# Paired substitutions in a minibinder against a DUF6176 family protein

The starting design was a helical minibinder of 81 residues, modelled with its fourth helix lying between the strands and helices of its target, a DUF6176 family protein.

Target sequence: MVDVVLVRQPIEPGETERARELLSGARDALGDDEVVGLIQREGVYTESAFLEETDDGDYVVYYIEAEDGERVYEVFQDIVDDPDDELIREFTEVMAGEPTVADVDLLYHLVNPERPRSLPE

Starting binder sequence: SLRDLLRLGMRYSKQGRKKEAIATYSELIEEASKDPSNYARDMGGWASVAKTLAAGKKLTRQQMAYAVQFRFLFRLNLKRR

Predicted starting complex, target first:
């Protein structure tokens, strides 16, 4: 069974490009063995972040597919280390307001069985 | 500081010292509530997640949103280190 979580995070007005640069930086960490080990322990199948631009403001959208969403959060405190304070301050300067879970209903999910693995081997 | 409290709470959590972790996160949440900054808001949200998990309870939807946010911040932190 696949659990899906979709979260919308408002971006501070005028900070969209800064948010794009900050979040695009995560791409360099995707092949890191520690990141791979983390998502494997969490039972995460895929994790994506999107930049959404709207007339009412800009958002980061986080999308996670996992075997069991509750297990993802239960491993949080066992393996996560605290982020650098400068990173926390930078992140919180760019992100406005509280993040919210989108009220979405997964209608279907199709995966190409020949899909290349996105994680390094 | 709020960050020092988060670090202490996380250390207690990793040591299996759940009662101390919960108390530490509770102090962080209290102090964060006095500061209107985005920094304090998010620190409070993250501490709330950690407290609930240390207590062996399920997250609310709002806490899930913060948990997802913090997991993502952790990815960025790995890049820097």
């Amino acid at each position: 069974m696949v659990d899906v979580v979709l979260v919308r995070q408002p971006i501070e007005p005028g900070e969209t490009e800064r948010a794009r640069e900050l979040l695009s930086g995560a791409r360099d960490a995707l092949g890191d063995d520690e990141v791979v080990g983390l998502i494997q322990r969490e039972g995460v199948y895929t994790e994506s972040a999107f930049l959404e631009e709207t007339d009412d403001g800009d958002y980061v959208v986080y999308y996670i597919e996992a075997e069991d969403g509750e297990r993802v959060y239960e491993v949080f405190q066992d393996i996560v280390d605290d982020p650098d304070d400068e990173l926390i301050r930078e992140f919180t300067e760019v992100m406005a307001g509280e993040p919210t879970v989108a009220d979405v209903d997964l209608l279907y999910h199709l995966v190409n069985p020949e899909r290349p693995r996105s994680l390094p081997e | 500081s709020l960050r020092d409290l988060l670090r202490l709470g996380m250390r207690y959590s990793k040591q299996g010292r759940k009662k101390e972790a919960i108390a530490t996160y509770s102090e962080l949440i209290e102090e964060a509530s006095k500061d209107p900054s985005n920094y304090a808001r998010d620190m409070g949200g993250w501490a709330s997640v950690a407290k609930t998990l240390a207590a062996g309870k399920k997250l609310t939807r709002q806490q899930m949103a913060y948990a997802v946010q913090f997991r993502f911040l952790f990815r960025l932190n790995l890049k820097r280190r």

Along binder helix 4, Val68, Phe70, Phe72, Leu73 and Leu76 met largely hydrophobic surfaces, while Arg71 and Arg75 paired with target Glu42 and Glu47. Helix 3 lay across target Ile88 and Thr92, and helix 1 reached the acidic loop around target Pro83.

All structures and effects on binding were computed, so they are plausible estimates rather than measurements. Each design was made from, and compared with, the best one so far, termed the parent.

## Val68Ser + Leu73Glu

With Val68Ser + Leu73Glu, the complex was predicted to form less readily. In helix 4, Val68 had rested against target Val7, Tyr62 and Ile64, whereas serine hydrogen-bonded to target Tyr73. Leu73 had met target Pro83, Leu87 and Phe91, and glutamate placed a charge against target Ile88 and Phe91. These nonpolar surroundings probably compensated poorly for stripping water from polar side chains.

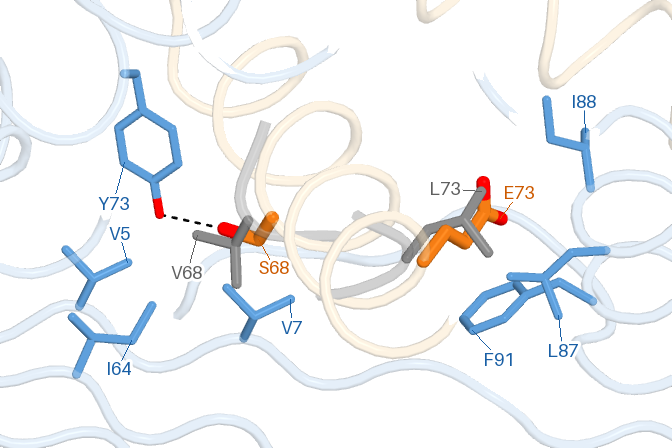
Val68Ser + Leu73Glu near target Val7, Tyr73 and Phe91, with old side chains gray, new ones orange and target residues blue. Only one of the repeated predictions is pictured each time, with dashes for its possible hydrogen bonds; the discussion ignores those that don't recur across predictions.

## Arg41Tyr + Phe70His

Engineered into the parent, Arg41Tyr + Phe70His loosened predicted binding. In helix 3, position 41 exchanged a hydrogen bond to the backbone of target Gly97 for one to target Glu98, which lost its bond to binder Tyr66. In helix 4, His70 retained target Phe76 but not Pro83. Competition for the glutamate or reduced hydrophobic coverage could have been responsible.

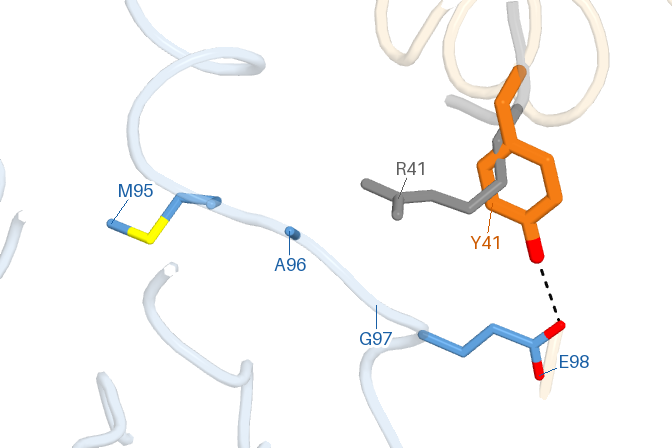
Arg41Tyr beside target Gly97 and Glu98.

## Arg3Ile + Tyr39Val

Arg3Ile + Tyr39Val favored binding in the model, and this design became the parent. In helix 1, Arg3 had formed a salt bridge with target Asp82 and bonded to the target Pro83 backbone. Isoleucine instead lay against target Asp85 and Ile88, while binder Arg7 took over the backbone bond. In helix 3, Val39 lost tyrosine's contact with target Ile88. The helix 1 rearrangement seemed the likelier benefit, although neither substitution was tested alone.

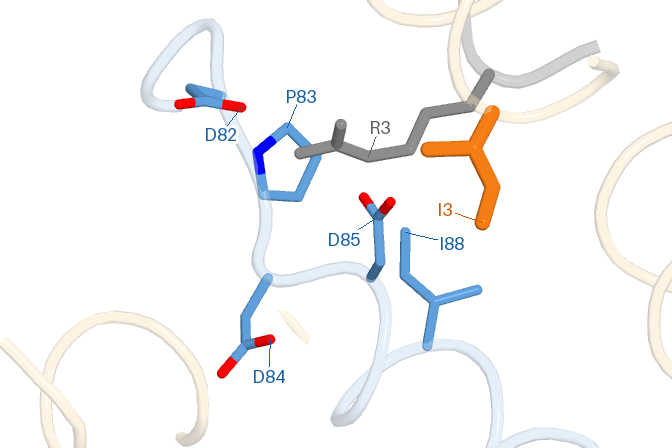
Arg3Ile beside target Asp82, Pro83, Asp85 and Ile88.

## Arg61Phe + Gln69Leu

By the model's reckoning, Arg61Phe + Gln69Leu was a far weaker binder than the parent. Both helix 4 positions lost hydrogen bonds, Arg61 to the backbone of target Ala102 and Gln69 to target Gln9. Phenylalanine lay against target Asp103, and leucine remained beside target Gln9, Phe91 and Pro99. Covering polar groups without offering them partners may have been costly.

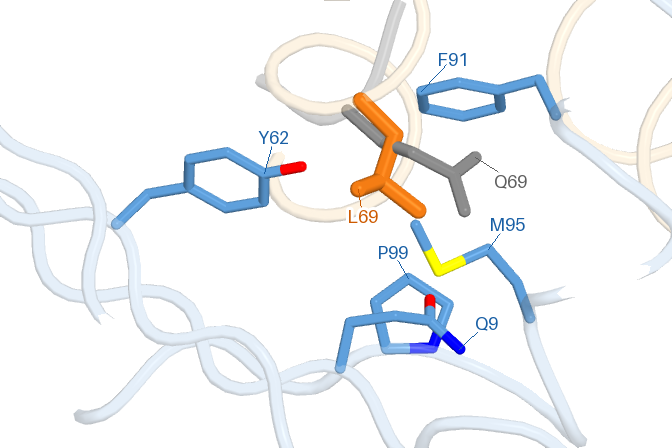
Gln69Leu among target Gln9, Tyr62, Phe91 and Pro99.

## Trp46Ala + Arg81Phe

Trp46Ala + Arg81Phe yielded a binder expected to hold the target more loosely. Trp46, in helix 3, had spanned target Ile88, Phe91 and Thr92, whereas alanine only grazed target Phe76. The binder's terminal residue made little contact in either form, so removal of the large indole ring was the more plausible cause.

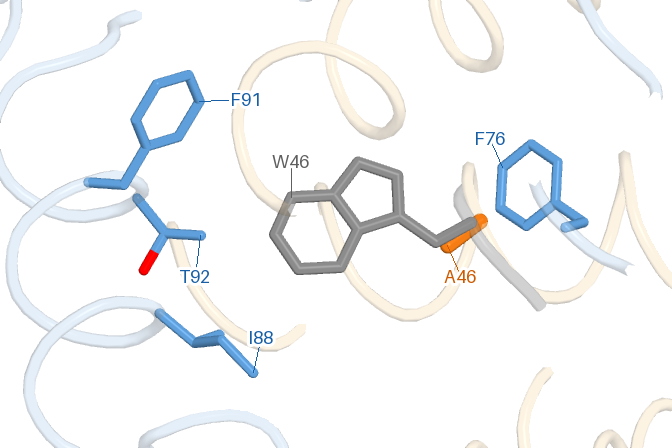
Trp46Ala with target Phe76, Ile88, Phe91 and Thr92.

## Arg41Phe + Arg81Lys

After Arg41Phe + Arg81Lys, the complex was expected to form far less readily. Phe41 abandoned arginine's bonds to the backbone of target Met95 and Gly97 and settled against target Gln9, Phe91, Thr92 and Met95. Binder Asn38 also lost its bonds to the target backbone, and binder Asp42 approached the like-charged target Glu98. Lys81 stayed peripheral. The added hydrophobic contact apparently did not repay the disrupted polar network.

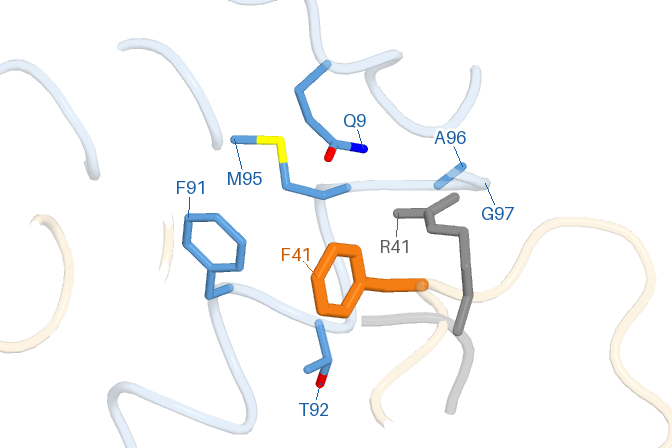
Arg41Phe near target Phe91, Met95 and Gly97, with the old binder laid onto the new pose.

## Arg61Tyr + Asn77Asp

Introducing Arg61Tyr + Asn77Asp weakened computed binding. Tyr61 replaced the bond to the target Ala102 backbone with one to target Asp103. Near the other end of helix 4, Asp77 kept asparagine's contacts with target Pro83, Asp84 and Leu87. These contacts did not clearly explain the decline, although an added negative charge beside an acidic loop may have contributed.

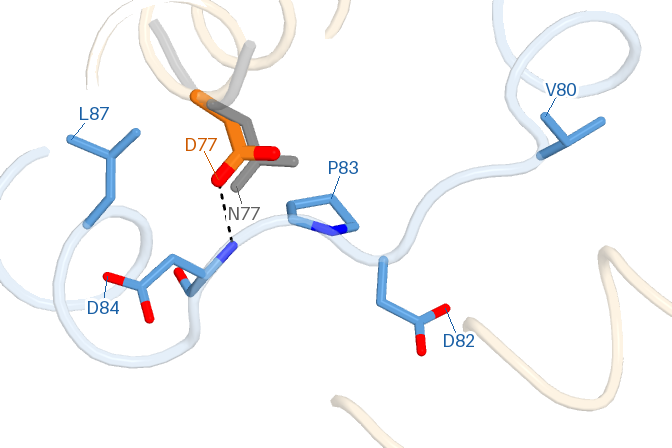
Asn77Asp beside target Asp82, Pro83, Asp84 and Leu87.

## Leu73Val + Leu76Val

Within helix 4, Leu73Val + Leu76Val disfavored modelled binding. Val73 still touched target Leu87 and Phe91. Val76 retained target Ala26 and Leu87 but no longer reached target Leu22, Gly25 or Phe91. Valine is shorter than leucine and less suited to helices, suggesting that hydrophobicity alone was insufficient here.

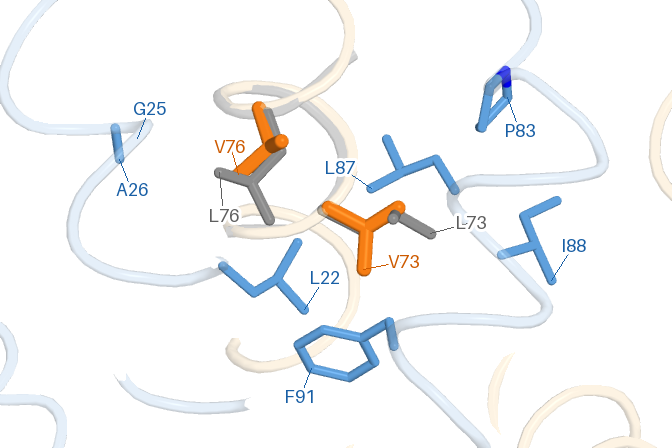
Leu73Val + Leu76Val among target Leu22, Ala26, Leu87 and Phe91.

## Arg11Phe + Leu59Ala

The model rated Arg11Phe + Leu59Ala about as good a binder as the parent, which was retained. Position 11, in helix 1, lost a marginal contact with target Asp81, and loop position 59 withdrew from target Tyr73. These contacts were either dispensable or offset by gains elsewhere, including a bond from binder Lys14 to the target Val80 backbone.

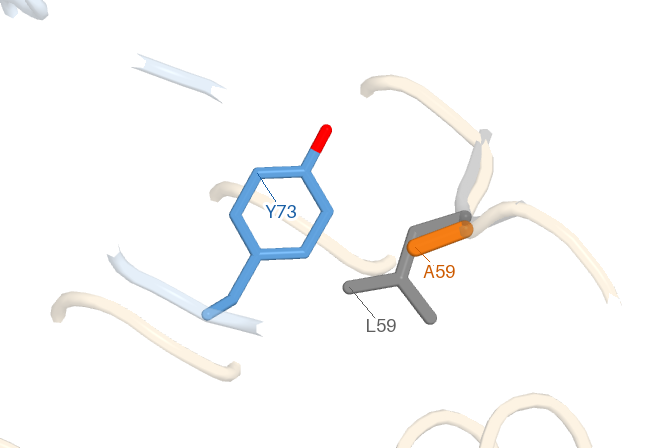
Leu59Ala beside target Tyr73.

## Val39Tyr + Asp42Tyr

Applied to the parent, Val39Tyr + Asp42Tyr gave a tighter predicted binder and was carried forward. Val39 had scarcely reached the target, but the restored tyrosine bonded to target Asp85 and lay along Ile88 and Arg89 of the same helix. Asp42 had touched only target Thr92. Tyr42 added target Phe91 and Met95, with hydrogen bonds to target Gln9 and the Gly97 backbone. A ring tipped with a hydroxyl appeared well suited to these mixed polar and nonpolar surfaces.

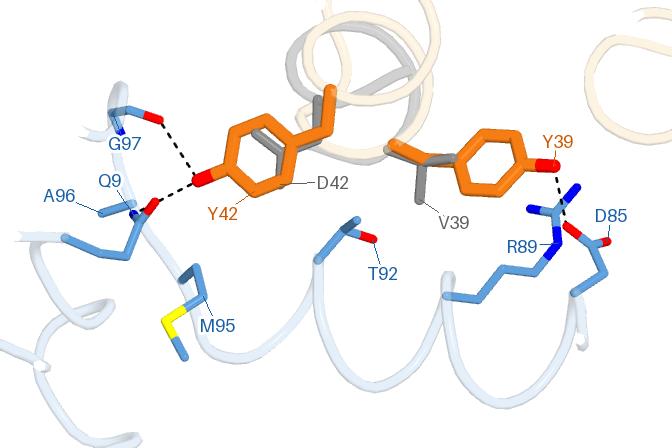
Val39Tyr + Asp42Tyr with target Gln9, Asp85, Arg89, Met95 and Gly97.

## Met43Arg + Leu53Glu

With Met43Arg + Leu53Glu, the complex was predicted to form about as readily, and the parent was kept. In helix 3, position 43 traded contact with target Ile88 for salt bridges to target Asp82 and Asp85. Glu53 stayed beside target Phe76 and added bonds to the target backbone. Desolvation costs and the loss of helix 1 contacts with target Pro83 may have cancelled these gains.

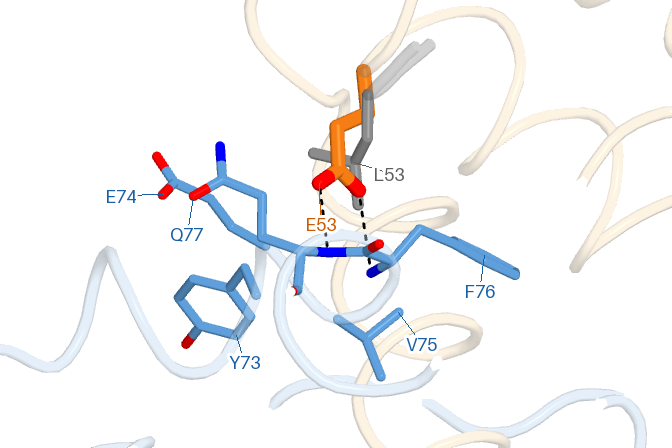
Leu53Glu beside target Glu74, Phe76 and Gln77.

## Ala65Ile + Arg80Thr

Built into the parent, Ala65Ile + Arg80Thr greatly loosened modelled binding. In helix 4, Ile65 kept alanine's contacts with target Pro99 and Thr100 and added target Val101. Thr80 lost arginine's salt bridges to target Asp84 and Glu90 and its contact with target Leu87. That loss offered the simplest explanation, although crowding at position 65 could not be excluded.

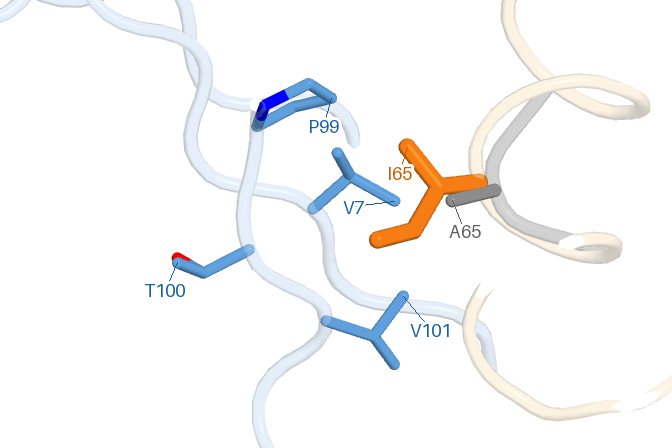
Ala65Ile beside target Pro99, Thr100 and Val101.

## Phe74Met + Lys79Gly

Phe74Met + Lys79Gly, late in helix 4, favored predicted binding and supplied the next parent. Phe74 had touched target Leu38, Ile79 and Val80, whereas methionine lay along target Ile79, Asp81 and Pro83. Gly79 largely gave up lysine's contact with target Gly25. The flexible methionine may have fitted the target loop better, and binder Phe70 gained contact with target Ile79, but the two substitutions' effects were not separated.

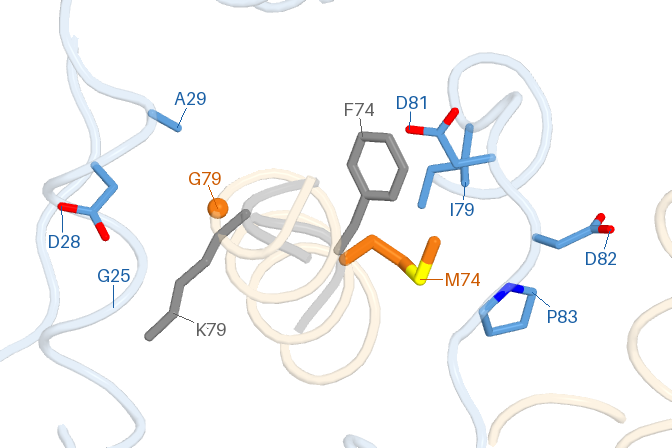
Phe74Met + Lys79Gly with target Gly25, Ile79, Asp81 and Pro83.

## Met10Trp + Arg61Tyr

In the model's estimation, Met10Trp + Arg61Tyr bound more weakly than the parent. In helix 1, Trp10 kept target Pro83 but exchanged target Phe76 for Gln77, bonding to its backbone. Tyr61 lost arginine's bond to the target Val101 backbone and made only glancing contact. Every aromatic replacement of Arg61 had thus accompanied a decline, though always alongside another substitution.

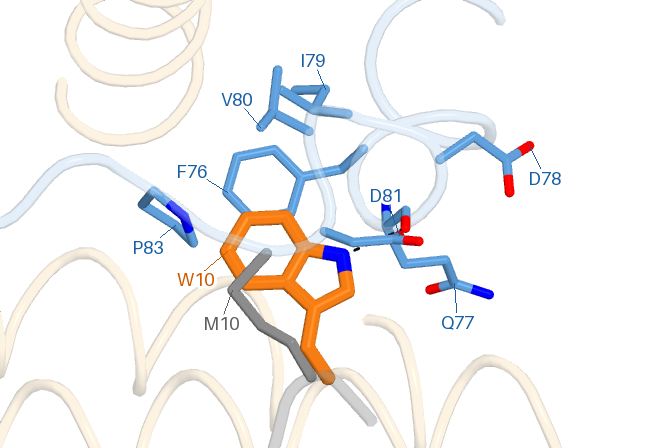
Met10Trp near target Phe76, Gln77 and Pro83.

## Gln62Lys + Gln69Met

Gln62Lys + Gln69Met yielded a binder computed to be roughly equivalent to the parent, and was not adopted. In helix 4, Lys62 lost the bond to the target Pro99 backbone. Met69 lost the bond to target Gln9 but fitted among target Val7, Gln9, Phe91 and Pro99. The Gln69 bond therefore seemed replaceable, suggesting that the earlier Arg61Phe + Gln69Leu penalty arose from position 61 or leucine's branched shape.

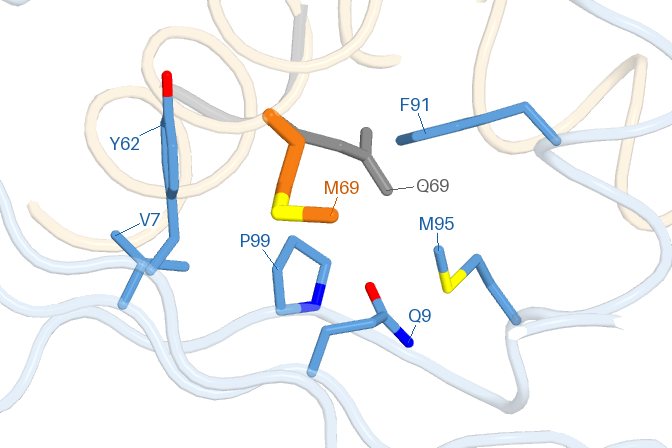
Gln69Met among target Val7, Gln9, Phe91 and Pro99.

## Leu6Pro + Arg7Gly

Following Leu6Pro + Arg7Gly, the complex was predicted to form much less readily. Leu6 had covered target Pro83, while Arg7 had bonded to that residue's backbone and touched target Asp82. Their replacements only brushed the aspartate, and binder Ile3 and Met10 also lost contacts. Proline and glycine both destabilize helices, so the damage probably extended along helix 1.

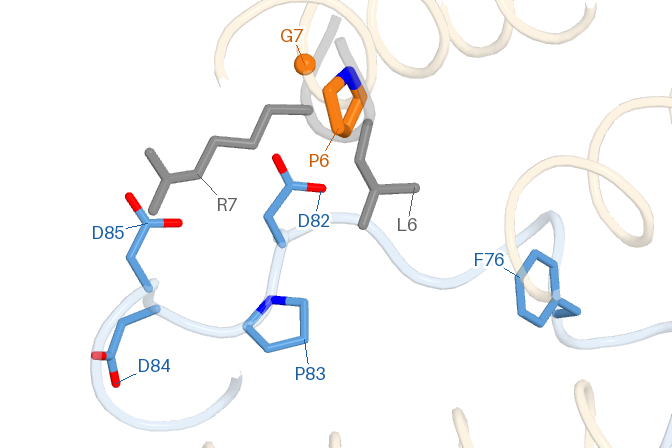
Leu6Pro + Arg7Gly beside target Asp82, Pro83 and Asp85.

## Met10Glu + Arg80Pro

Placed in the parent, Met10Glu + Arg80Pro reduced the expected affinity. Glu10 gave up methionine's contacts with target Phe76 and Pro83 and brought a negative charge near target Asp81. Pro80 lost the salt bridges to target Asp84 and Glu90. Both repulsion and lost charge pairing were plausible causes.

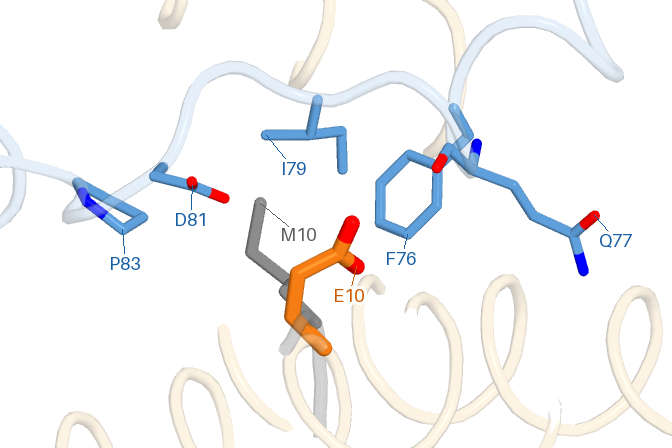
Met10Glu near target Phe76, Asp81 and Pro83.

## Arg71Pro + Phe72Val

Arg71Pro + Phe72Val, midway along helix 4, disfavored computed binding. Pro71 lost the salt bridge to target Glu42 and bonds to the backbone of target Arg71 and Val72. Phe72 had covered target Glu47, Ser48, Ala49, Tyr62 and Ile64, of which valine retained only Tyr62. Proline may also have strained the helix.

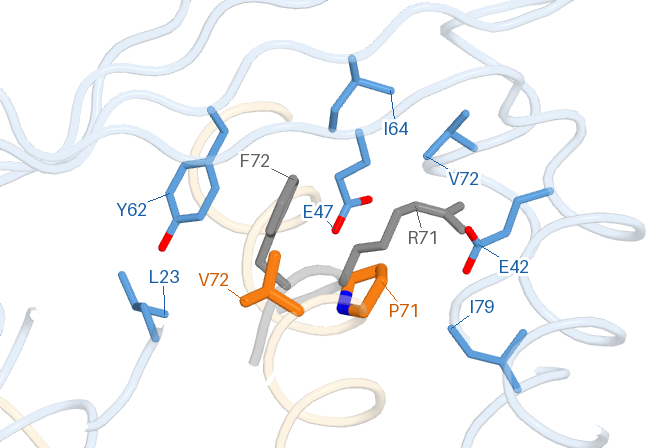
Arg71Pro + Phe72Val with target Glu42, Glu47, Tyr62 and Ile64.

## Arg3Ile + Asp42Tyr + Phe74Met + Lys79Gly

The best design overall carried Arg3Ile + Asp42Tyr + Phe74Met + Lys79Gly, position 39 having returned to tyrosine. It was predicted to be a far better binder than the starting design, and its interface was modelled with confidence.

Final binder sequence: SLIDLLRLGMRYSKQGRKKEAIATYSELIEEASKDPSNYARYMGGWASVAKTLAAGKKLTRQQMAYAVQFRFLMRLNLGRR

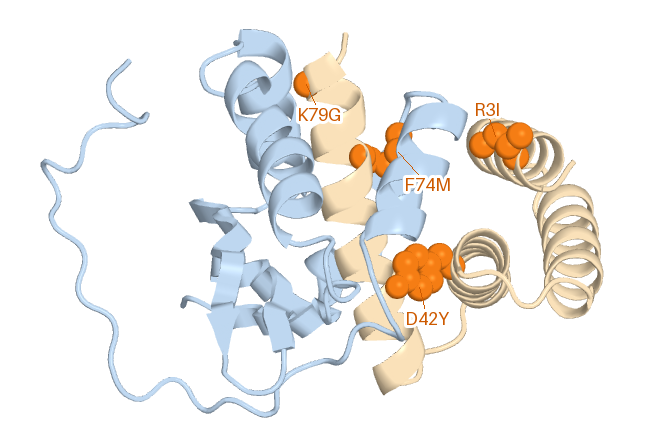
The final complex, with the target pale blue, the binder pale orange and side chains differing from the start as orange spheres.

Because substitutions came in pairs, preferences at single positions remained inferences. The predictions favored a hydrophobic core on binder helix 4, comprising Val68, aromatic Phe70 and Phe72, leucines at 73 and 76, and flexible Met74. Around it, they favored arginines at 71 and 80 facing target carboxylates, and at 61 reaching the target backbone. Position 69 accepted glutamine or methionine. On helix 3, they favored Trp46, tyrosines at 39 and 42, and arginine over an aromatic residue at 41. On helix 1, they favored nonpolar Ile3, Leu6 and Met10 around target Pro83, with Arg7 bonding to its backbone.

The predictions argued against shortening the core side chains or making them polar, placing an aromatic residue at binder position 61, adding acidic residues beside the target's aspartate-rich loop, and introducing proline into the contacting helices.